Substitutions in an antibody against the tRNA-binding domain of methionine-tRNA ligase

The target, from Halalkalibacterium halodurans: DFSKVELRIAEVIDAEPVKKADRLLKIQLDLGYEKRQVVSGIAKYYSPSDLIGKKVICVTNLKPVKLRGELSQGMILAGSEGDQLRLATVDGALPNGSLVK

The starting antibody Fv: VH: EVQLVESGGGLVQPGGSLRLSCAASGFSIRDLFMNWVRQAPGKGLEWVGEIGSKAHNYTTHYAESVKGRFTISRDDSKNSLYLQMNSLKTEDTAVYYCARLLEDYDFFGRVIDSEDPWGQGTTVTVSS VL: DIVMTQTPLSLSVTPGQPASISCKSSQSLSEGPENNYLNWVLQKPGQSPQRLIYEASNRDSGVPDRFSGSGSGTDFTLKISRVEAEDVGVYYCMQDLDDPTFGQGTKLEIK

Modelled complex:
């Protein structure tokens, strides 16, 4: 049931490599009402500087996990085809934290 | 085909120097930590050191037994890893392998199979 | 350094019988319930090492399903359900939580 998943617009405010991990970035997201860190194997597709300022869609109601010592409090969405991956976003301006349906 | 190929081994006298190379093909080392591991005759595996990617500022770490004498470097444009060995001792006699060692991660941060092989090794003999 | 201790150091097995190798670490290799920074590596006679198991329990591509890994914290086990002649060699556990370290190795032979 899709209604069990909470999706919100977030803005990437920082991204850094995860220490002693290949291809993982720790990404700081601004949800408006709070800030969160997510961890993603996105370095193969985006550099940290490419990510700053992008609007992304974050799954906000997942159980937190740790990866190589870094807390991950969500997932960001992407479309992919073969070796290509592109972040999912909205087609216009909405406030950070806006619900995605 | 994913491959790592070491070269540059040989016979050298104690106190001498030697430079090993490792060429990667079928995959890129650009975003990866890379490692040297050695095996003395009849002995087990011993980690020698690592070098991180550009994103990690090419940080290096070494086993205590080689610290100050060995230097790891890389050339991402040539997809190659190097081990400079100085002040060699007889206990440095070993087969030297390059290897990735760390697991890979998918977009969601889940651990996946990397398919990166170990090389076949290059032999260094330190003897008078 | 994280010390890795394997037992036994040598194992002689009749073909078709199971084998079990223990690896203990001087500190926990676990991070939450899902992550265990422990690998198993096999070196067959005259060959380069090859990884068999990553993250304690995941088989690398091409590794037969008779190999299985388990454990968490400081205690890990590699099992071979039915030993075959091609399984001879030296088995190493290796941690990659910190600077990698290897166990002493367990030599598997056919008797």
């Amino acid at each position: 049931d899709f209604s069990k998943v909470e999706l919100r617009i977030a803005e990437v405010i920082d991204a850094e490599p995860v220490k002693k991990a290949d291809r993982l970035l720790k990404i700081q997201l601004d949800l408006g009402y709070e800030k969160r860190q997510v961890v993603s194997g996105i370095a193969k597709y985006y550099s940290p500087s490419d990510l700053i300022g992008k609007k992304v869609i974050c799954v906000t109601n997942l159980k937190p996990v740790k990866l190589r010592g870094e807390l991950s409090q969500g997932m960001i969405l992407a479309g992919s085809e073969g070796d290509q991956l592109r972040l999912a976003t909205v087609d216009g301006a909405l406030p950070n934290g806006s619900l995605v349906k | 085909e994913v491959q790592l190929v070491e070269s540059g081994g040989g016979l050298v006298q104690p106190g001498g120097s030697l430079r090993l190379s490792c060429a990667a093909s079928g995959f890129s080392i650009r975003d990866l930590f890379m490692n040297w591991v050695r095996q003395a005759p009849g002995k087990g595996l011993e980690w020698v050191g690592e070098i991180g990617s550009k994103a990690h500022n090419y940080t290096t770490h070494y086993a205590e037994s080689v610290k100050g004498r060995f230097t790891i470097s890389r050339d991402d444009s040539k997809n190659s890893l190097y081990l400079q060995m100085n002040s060699l001792k007889t206990e440095d006699t070993a087969v030297y392998y390059c290897a990735r060692l760390l697991e890979d991660y998918d977009f969601f941060g889940r651990v996946i199979d990397s398919e990166d092989p170990w090389g076949q090794g290059t032999t260094v003999t330190v003897s008078s | 350094d994280i010390v890795m201790t394997q037992t036994p150091l040598s194992l002689s097995v009749t073909p078709g019988q199971p084998a079990s190798i223990s690896c203990k670490s001087s500190q926990s290799l676990s991070e939450g319930p899902e992550n265990n920074y422990l690998n198993w590596v096999l070196q067959k006679p005259g060959q380069s090492p090859q990884r068999l198991i990553y993250e304690a329990s995941n088989r690398d591509s091409g590794v037969p399903d008779r190999f299985s890994g388990s454990g968490s914290g400081t205690d890990f086990t590699l099992k071979i359900s039915r030993v075959e002649a091609e399984d001879v060699g030296v088995y190493y556990c290796m941690q990659d939580l910190d600077d990698p370290t290897f166990g002493q190795g367990t030599k598997l032979e056919i008797k």

The site combined charged loops around target K20, D22, R23 and R68 with a hydrophobic patch that included I42, I76, A78 and L85. The antibody's CDR-H3 reached both, while CDR-H2 sat against target P17 and the light chain gathered around R68. Antibody residues are marked HC (heavy chain) or LC (light chain) and numbered sequentially along each chain; unmarked residues belong to the target.

All structures and binding effects here were computed, not measured. Each variant was built on and compared with the best design so far, called the parent.

1. HC E103N replaced a CDR-H3 glutamate that formed a salt bridge with target R68. In the prediction, the substitution seemed not to matter for binding, and the parent stayed. The asparagine only grazed D22, while HC Y105 gained packing against L67. The salt bridge may have been worth little, or the new packing may have made up for it.

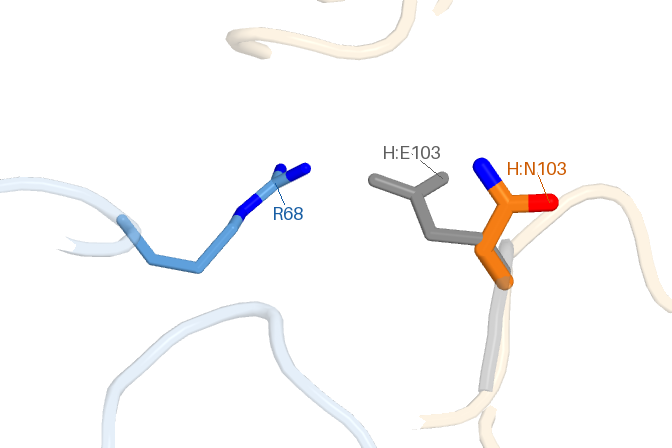
HC E103N, with the old side chain in gray, the new one in orange and target R68 in blue. The close-ups each come from a single predicted structure, whose polar contacts are dashed; the text follows the consensus of the predictions, so the two can differ.

2. LC D98G removed a CDR-L3 side chain at a position that only brushed target K20. Binding was expected to stay level with the parent, so the substitution was dropped. The glycine made a backbone hydrogen bond to K20, which apparently added little on balance.

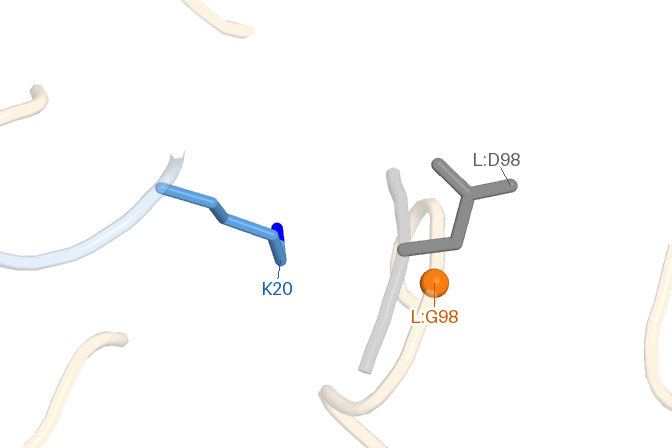
LC D98G beside target K20.

3. HC A55L/H56K changed neighboring CDR-H2 residues that both rested on target P17, with the histidine also hydrogen bonding to the V18 backbone. The modelled interface bound no differently, and the pair was not kept. The leucine touched P17 and P48, and the lysine stayed on P17 but bonded to the A21 backbone instead. HC L102 lost its packing on D22. Gains and losses may have cancelled.

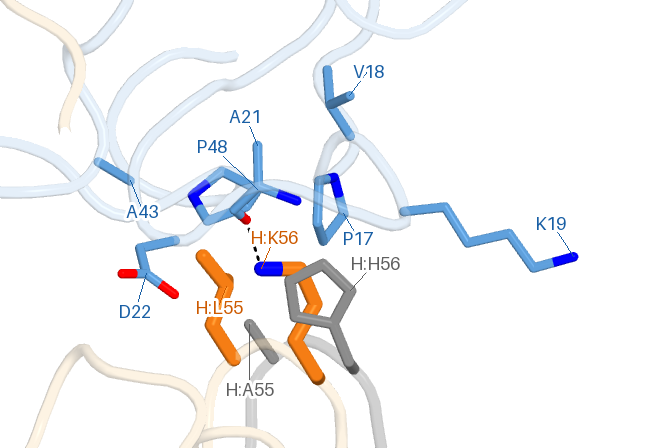
HC A55L/H56K with target residues including P17, V18, A21 and P48.

4. HC A55D put an acid in place of the alanine on target P17. Compared with the parent, it produced equivalent predicted binding and was set aside. The aspartate still lay against P17, and HC L102 picked up A21. A short, charged side chain probably had little to offer this nonpolar ring.

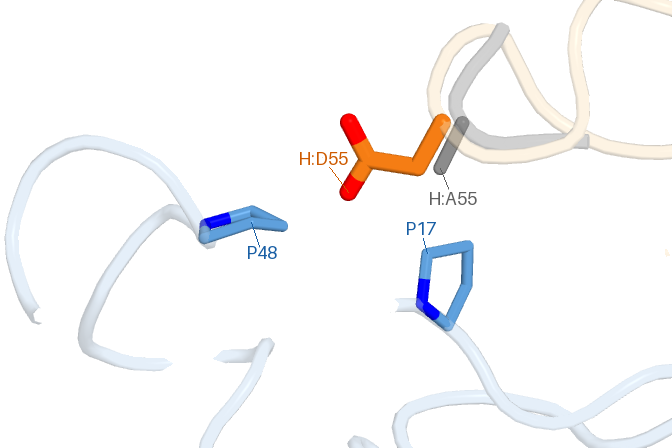
HC A55D near target P17 and P48.

5. HC A55L, this time alone, enlarged the same alanine on target P17. It seemed to help predicted binding, and the variant became the parent. The leucine spanned P17, L25 and P48, although HC L102 lost contact with D22. Burying more hydrophobic surface was the likely benefit. In variant 3 the leucine had not reached L25, and the accompanying HC H56K appeared to have offset its advantage.

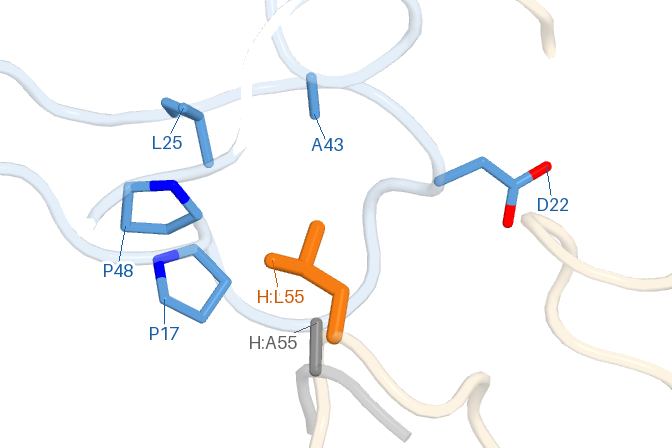
HC A55L with target residues including P17, L25 and P48.

6. HC L55E/R100L replaced both the leucine on target P17, L25 and P48 and a CDR-H3 arginine that paired with D22 while lying near the like-charged R23. Binding was expected to decrease, so the parent stood. The glutamate kept the prolines but lost L25, and HC L100 made no lasting contact. HC L102 gained packing on D22, and HC F107 on L87. Charge on a nonpolar patch, the missing arginine, or both could have caused the decline.

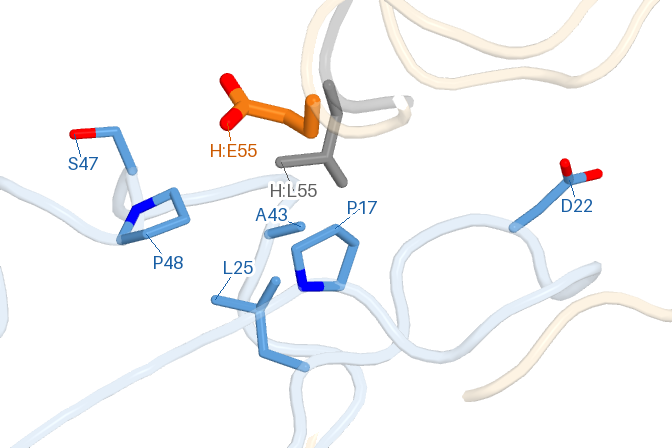
HC L55E with target residues including P17, L25 and P48.

7. HC G109A added a methyl group to a CDR-H3 glycine that lightly touched target L24, V39, G41 and L67. The interface was predicted to bind better, and this variant became the parent. The alanine settled against V39, HC L102 against K20 and HC F107 against L87, while LC D99 lost a salt bridge to K20. The methyl may have filled a small gap or steadied the loop, at least in this sequence background.

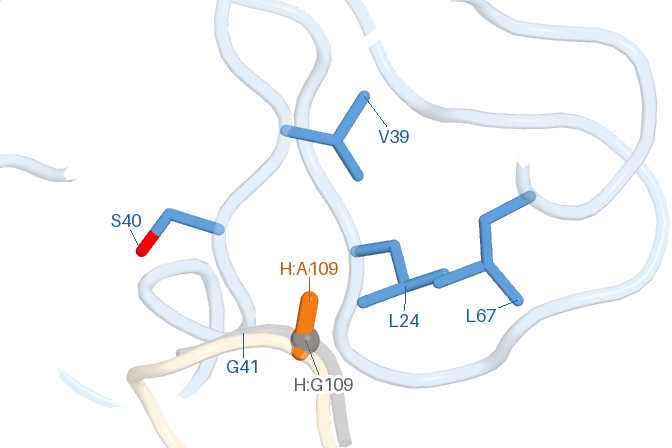
HC G109A among target L24, V39, S40, G41 and L67.

8. LC N35L replaced a CDR-L1 asparagine that hydrogen bonded to the backbone of target K66. Computed binding was equivalent to the parent's, and the asparagine stayed. The leucine leaned on L67, while HC Y105 lost its own contact there. The new packing probably just balanced what was given up.

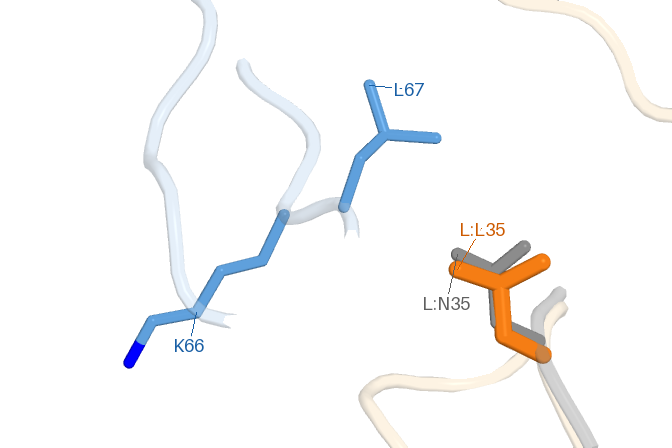
LC N35L beside target K66 and L67.

9. HC E103T/A109G changed the glutamate paired with target R68 and the alanine on V39. Together they seemed not to matter for predicted binding, and neither was kept. The threonine only skimmed R68, and the glycine sat loosely by L24, G41 and L67. Elsewhere, HC F33 gained packing on A21 and HC E50 on K20, while LC E31 lost L67. Such rearrangements may have masked the loss of the methyl group.

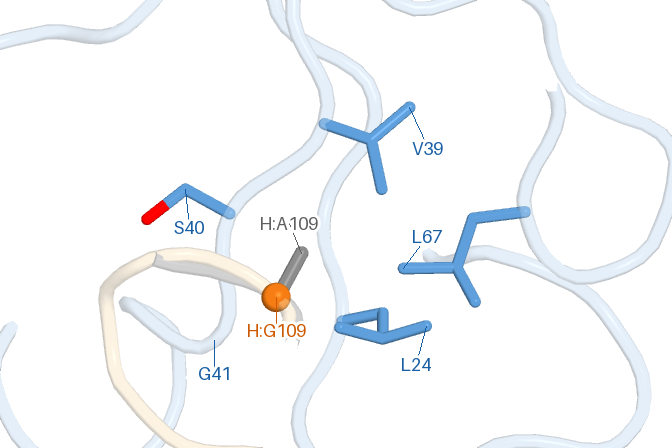
HC A109G among target L24, V39, S40, G41 and L67.

10. HC E103N again removed the salt bridge to target R68, now in the updated parent. Binding was expected to stay level, and the parent was retained. The asparagine had no persistent target contact, while LC D99 regained its salt bridge with K20. The glutamate looked dispensable, perhaps because LC E31, LC Y37 and LC D96 also engaged R68.

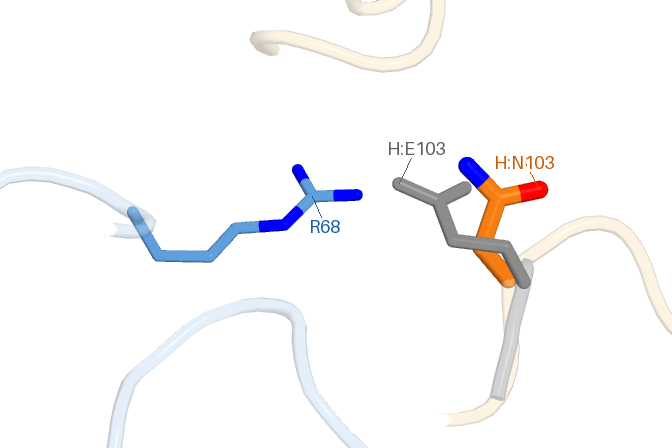
HC E103N beside target R68.

11. HC F33Q/D116N changed a CDR-H1 phenylalanine that lay against target K20 and made a backbone hydrogen bond to D22, along with a CDR-H3 aspartate that had no regular target contact. The modelled interface bound better, and both substitutions entered the parent. The glutamine kept the backbone bond but not the packing, and HC N116 remained off the target. Also lost were the HC R100 salt bridge to D22, HC F107 packing on L87 and the LC N35 bond to K66. The contacts did not explain the gain, and neither substitution could be credited alone.

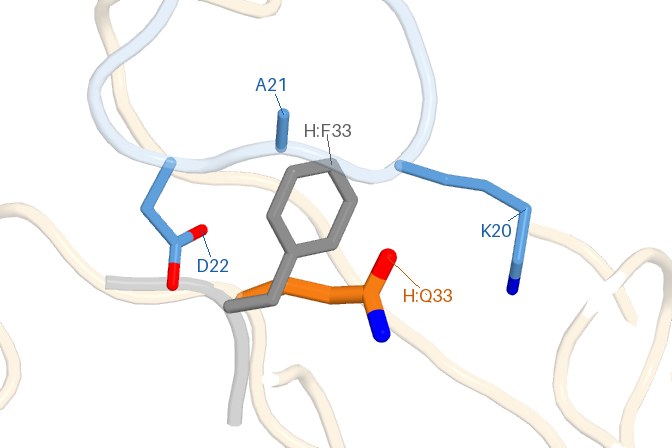
HC F33Q next to target K20, A21 and D22.

12. HC E103T, on its own, replaced the glutamate bridging to target R68. It produced predicted binding equivalent to the parent's and was not adopted. The threonine found no stable partner, LC N35 recovered its bond to the K66 backbone, and LC E31 slipped off L67. Again, the charge at this position seemed to contribute little.

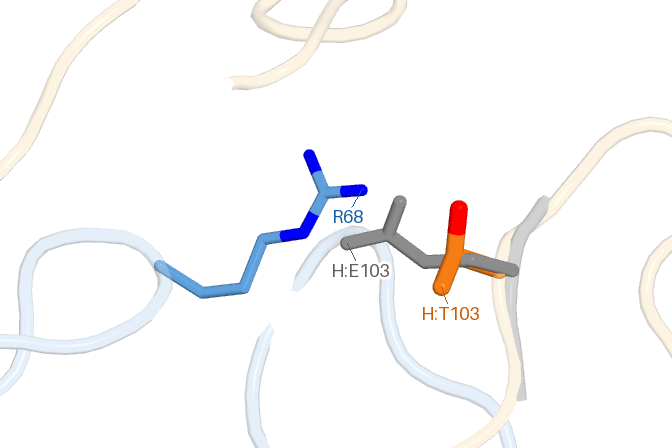
HC E103T beside target R68.

13. HC L32R put a positive charge where a CDR-H1 leucine rested on target D22. This seemed to make no difference to computed binding, and the leucine stayed. The arginine formed a salt bridge with D22 but also came close to R23. HC R100 no longer sat near R23, and HC D106 lost its backbone bond to G41. With opposite charges adjacent on the target, attraction to one may have been offset by repulsion from the other.

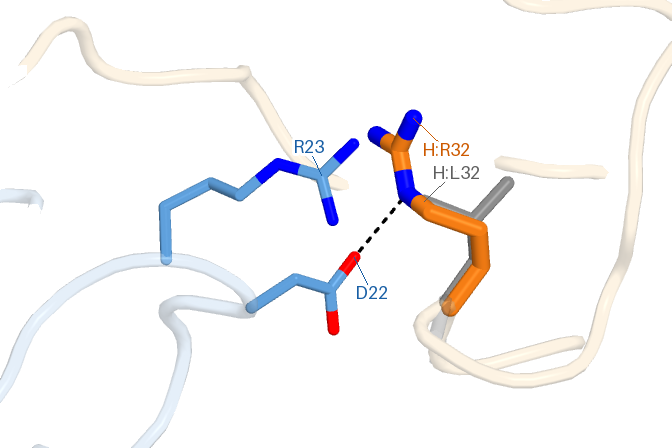
HC L32R next to target D22 and R23.

14. HC E103N/A109G removed both the salt bridge to target R68 and the methyl group on V39. Binding was expected to match the parent, which remained in place. The asparagine made no consistent contact, the glycine only brushed L24, G41 and L67, and HC L102 gained A21. As in variant 9, returning to glycine carried no evident cost alongside a change at HC 103, suggesting that alanine's advantage depended on context.

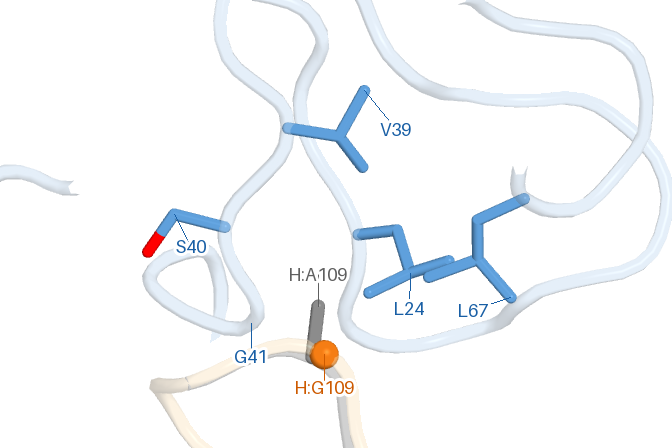
HC A109G with target L24, V39, S40, G41 and L67.

15. HC E103T/LC L97T replaced the glutamate paired with target R68 and a CDR-L3 leucine at the fringe of K20 and R68. The interface was predicted to bind no differently, and the pair was dropped. Both threonines made only glancing contact. LC E31 lost packing on L67 and R68, while LC N35 regained its K66 bond. Neither replaced side chain appeared to bear much load.

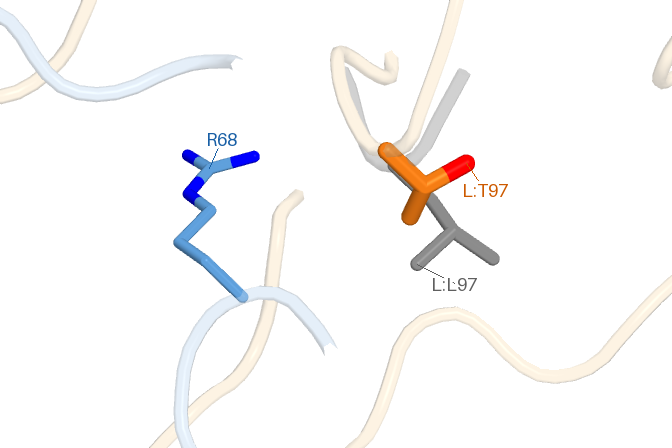
LC L97T near target R68.

16. HC L102W enlarged a CDR-H3 leucine that lay against target K20. Compared with the parent, it gave equivalent modelled binding and was not carried forward. The tryptophan touched the same lysine, and the LC N35 bond to K66 returned. The larger ring found no further partner, which may be why it added nothing.

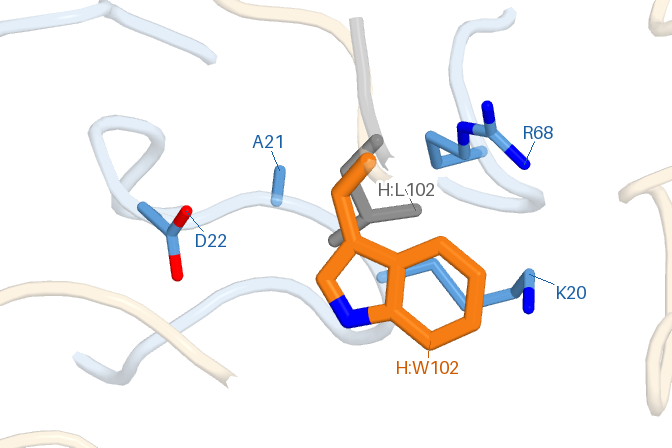
HC L102W with target K20, A21, D22 and R68.

17. HC A109F put an aromatic ring in place of the methyl group on target V39. In the prediction it seemed to hurt binding, so the alanine stayed. The phenylalanine reached V39, S40 and L67, but HC D106 lost its backbone bond to G41, and HC F107 lost both its bond to S40 and its packing on I76. The ring was probably too large for the space and displaced the neighboring stretch of CDR-H3.

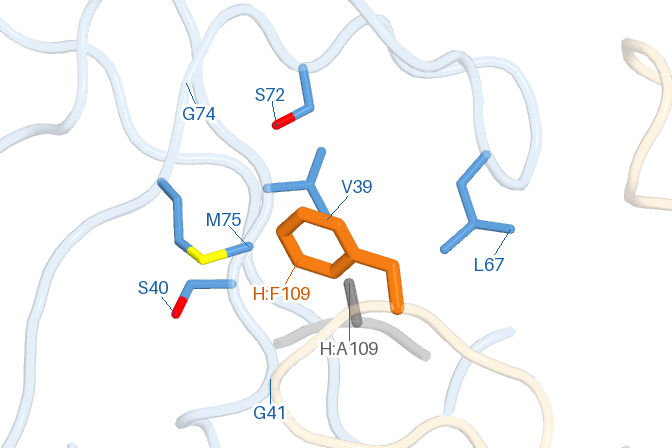
HC A109F with target residues including V39, S40, G41 and L67.

18. HC F107V/LC D98L changed the CDR-H3 phenylalanine that covered target I42, I76, A78 and L85 and bonded through its backbone to S40 and G41, plus a CDR-L3 aspartate whose backbone now bonded to K20. Binding was expected to stay level, and the parent was kept. The valine held only S40, I42 and I76, while the leucine preserved the K20 bond. HC Y105 lost its A21 packing and R68 bond. Around D22, HC R100 regained its salt bridge and HC L102 its packing, though the like-charged HC D104 also drew near. Those gains may have compensated for the smaller hydrophobic footprint.

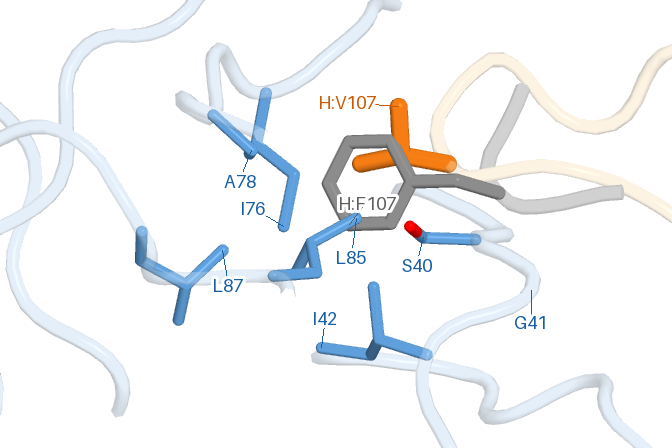
HC F107V with target S40, G41, I42, I76, A78, L85 and L87.

The best design overall was variant 11, which carried HC F33Q/A55L/G109A/D116N and an unchanged light chain. It was predicted to bind far better than the start, and its interface was modelled with confidence.

Its sequence: VH: EVQLVESGGGLVQPGGSLRLSCAASGFSIRDLQMNWVRQAPGKGLEWVGEIGSKLHNYTTHYAESVKGRFTISRDDSKNSLYLQMNSLKTEDTAVYYCARLLEDYDFFARVIDSENPWGQGTTVTVSS VL: DIVMTQTPLSLSVTPGQPASISCKSSQSLSEGPENNYLNWVLQKPGQSPQRLIYEASNRDSGVPDRFSGSGSGTDFTLKISRVEAEDVGVYYCMQDLDDPTFGQGTKLEIK

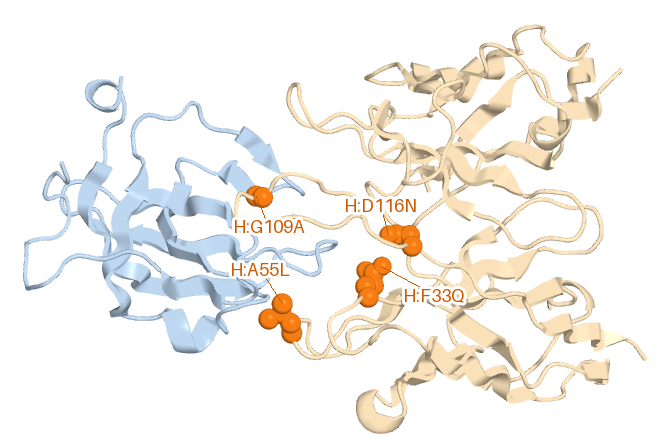
The final complex, with the target in pale blue, the antibody in pale orange and the side chains of HC F33Q/A55L/G109A/D116N as orange spheres.

Taken together, the predictions favored a binder that laid CDR-H3 closely along target V39 to I42. In the best design, HC D106 and HC F107 supplied backbone hydrogen bonds there, and the aromatic HC Y105, HC F107 and HC F108 covered nearby hydrophobic surface, although valine was tolerated at HC 107 in a paired substitution. Acidic and polar groups met the target's arginines: HC D104 at R23, and LC E31, LC Y37 and LC D96 at R68.

The clearest side-chain preference was for a hydrophobic leucine at HC 55, reaching P17, L25 and P48, with histidine retained at HC 56. HC 109 needed to be small, with alanine favored in the direct comparison and glycine tolerated alongside changes at HC 103. HC F33Q/D116N was favored as a pair, for reasons that remained unclear. HC 103 accepted glutamate, asparagine or threonine, and neither a new salt bridge from HC 32 nor extra bulk at HC 102 brought a predicted gain. The changes to avoid were a large ring at HC 109 and the combination of glutamate at HC 55 with leucine at HC 100.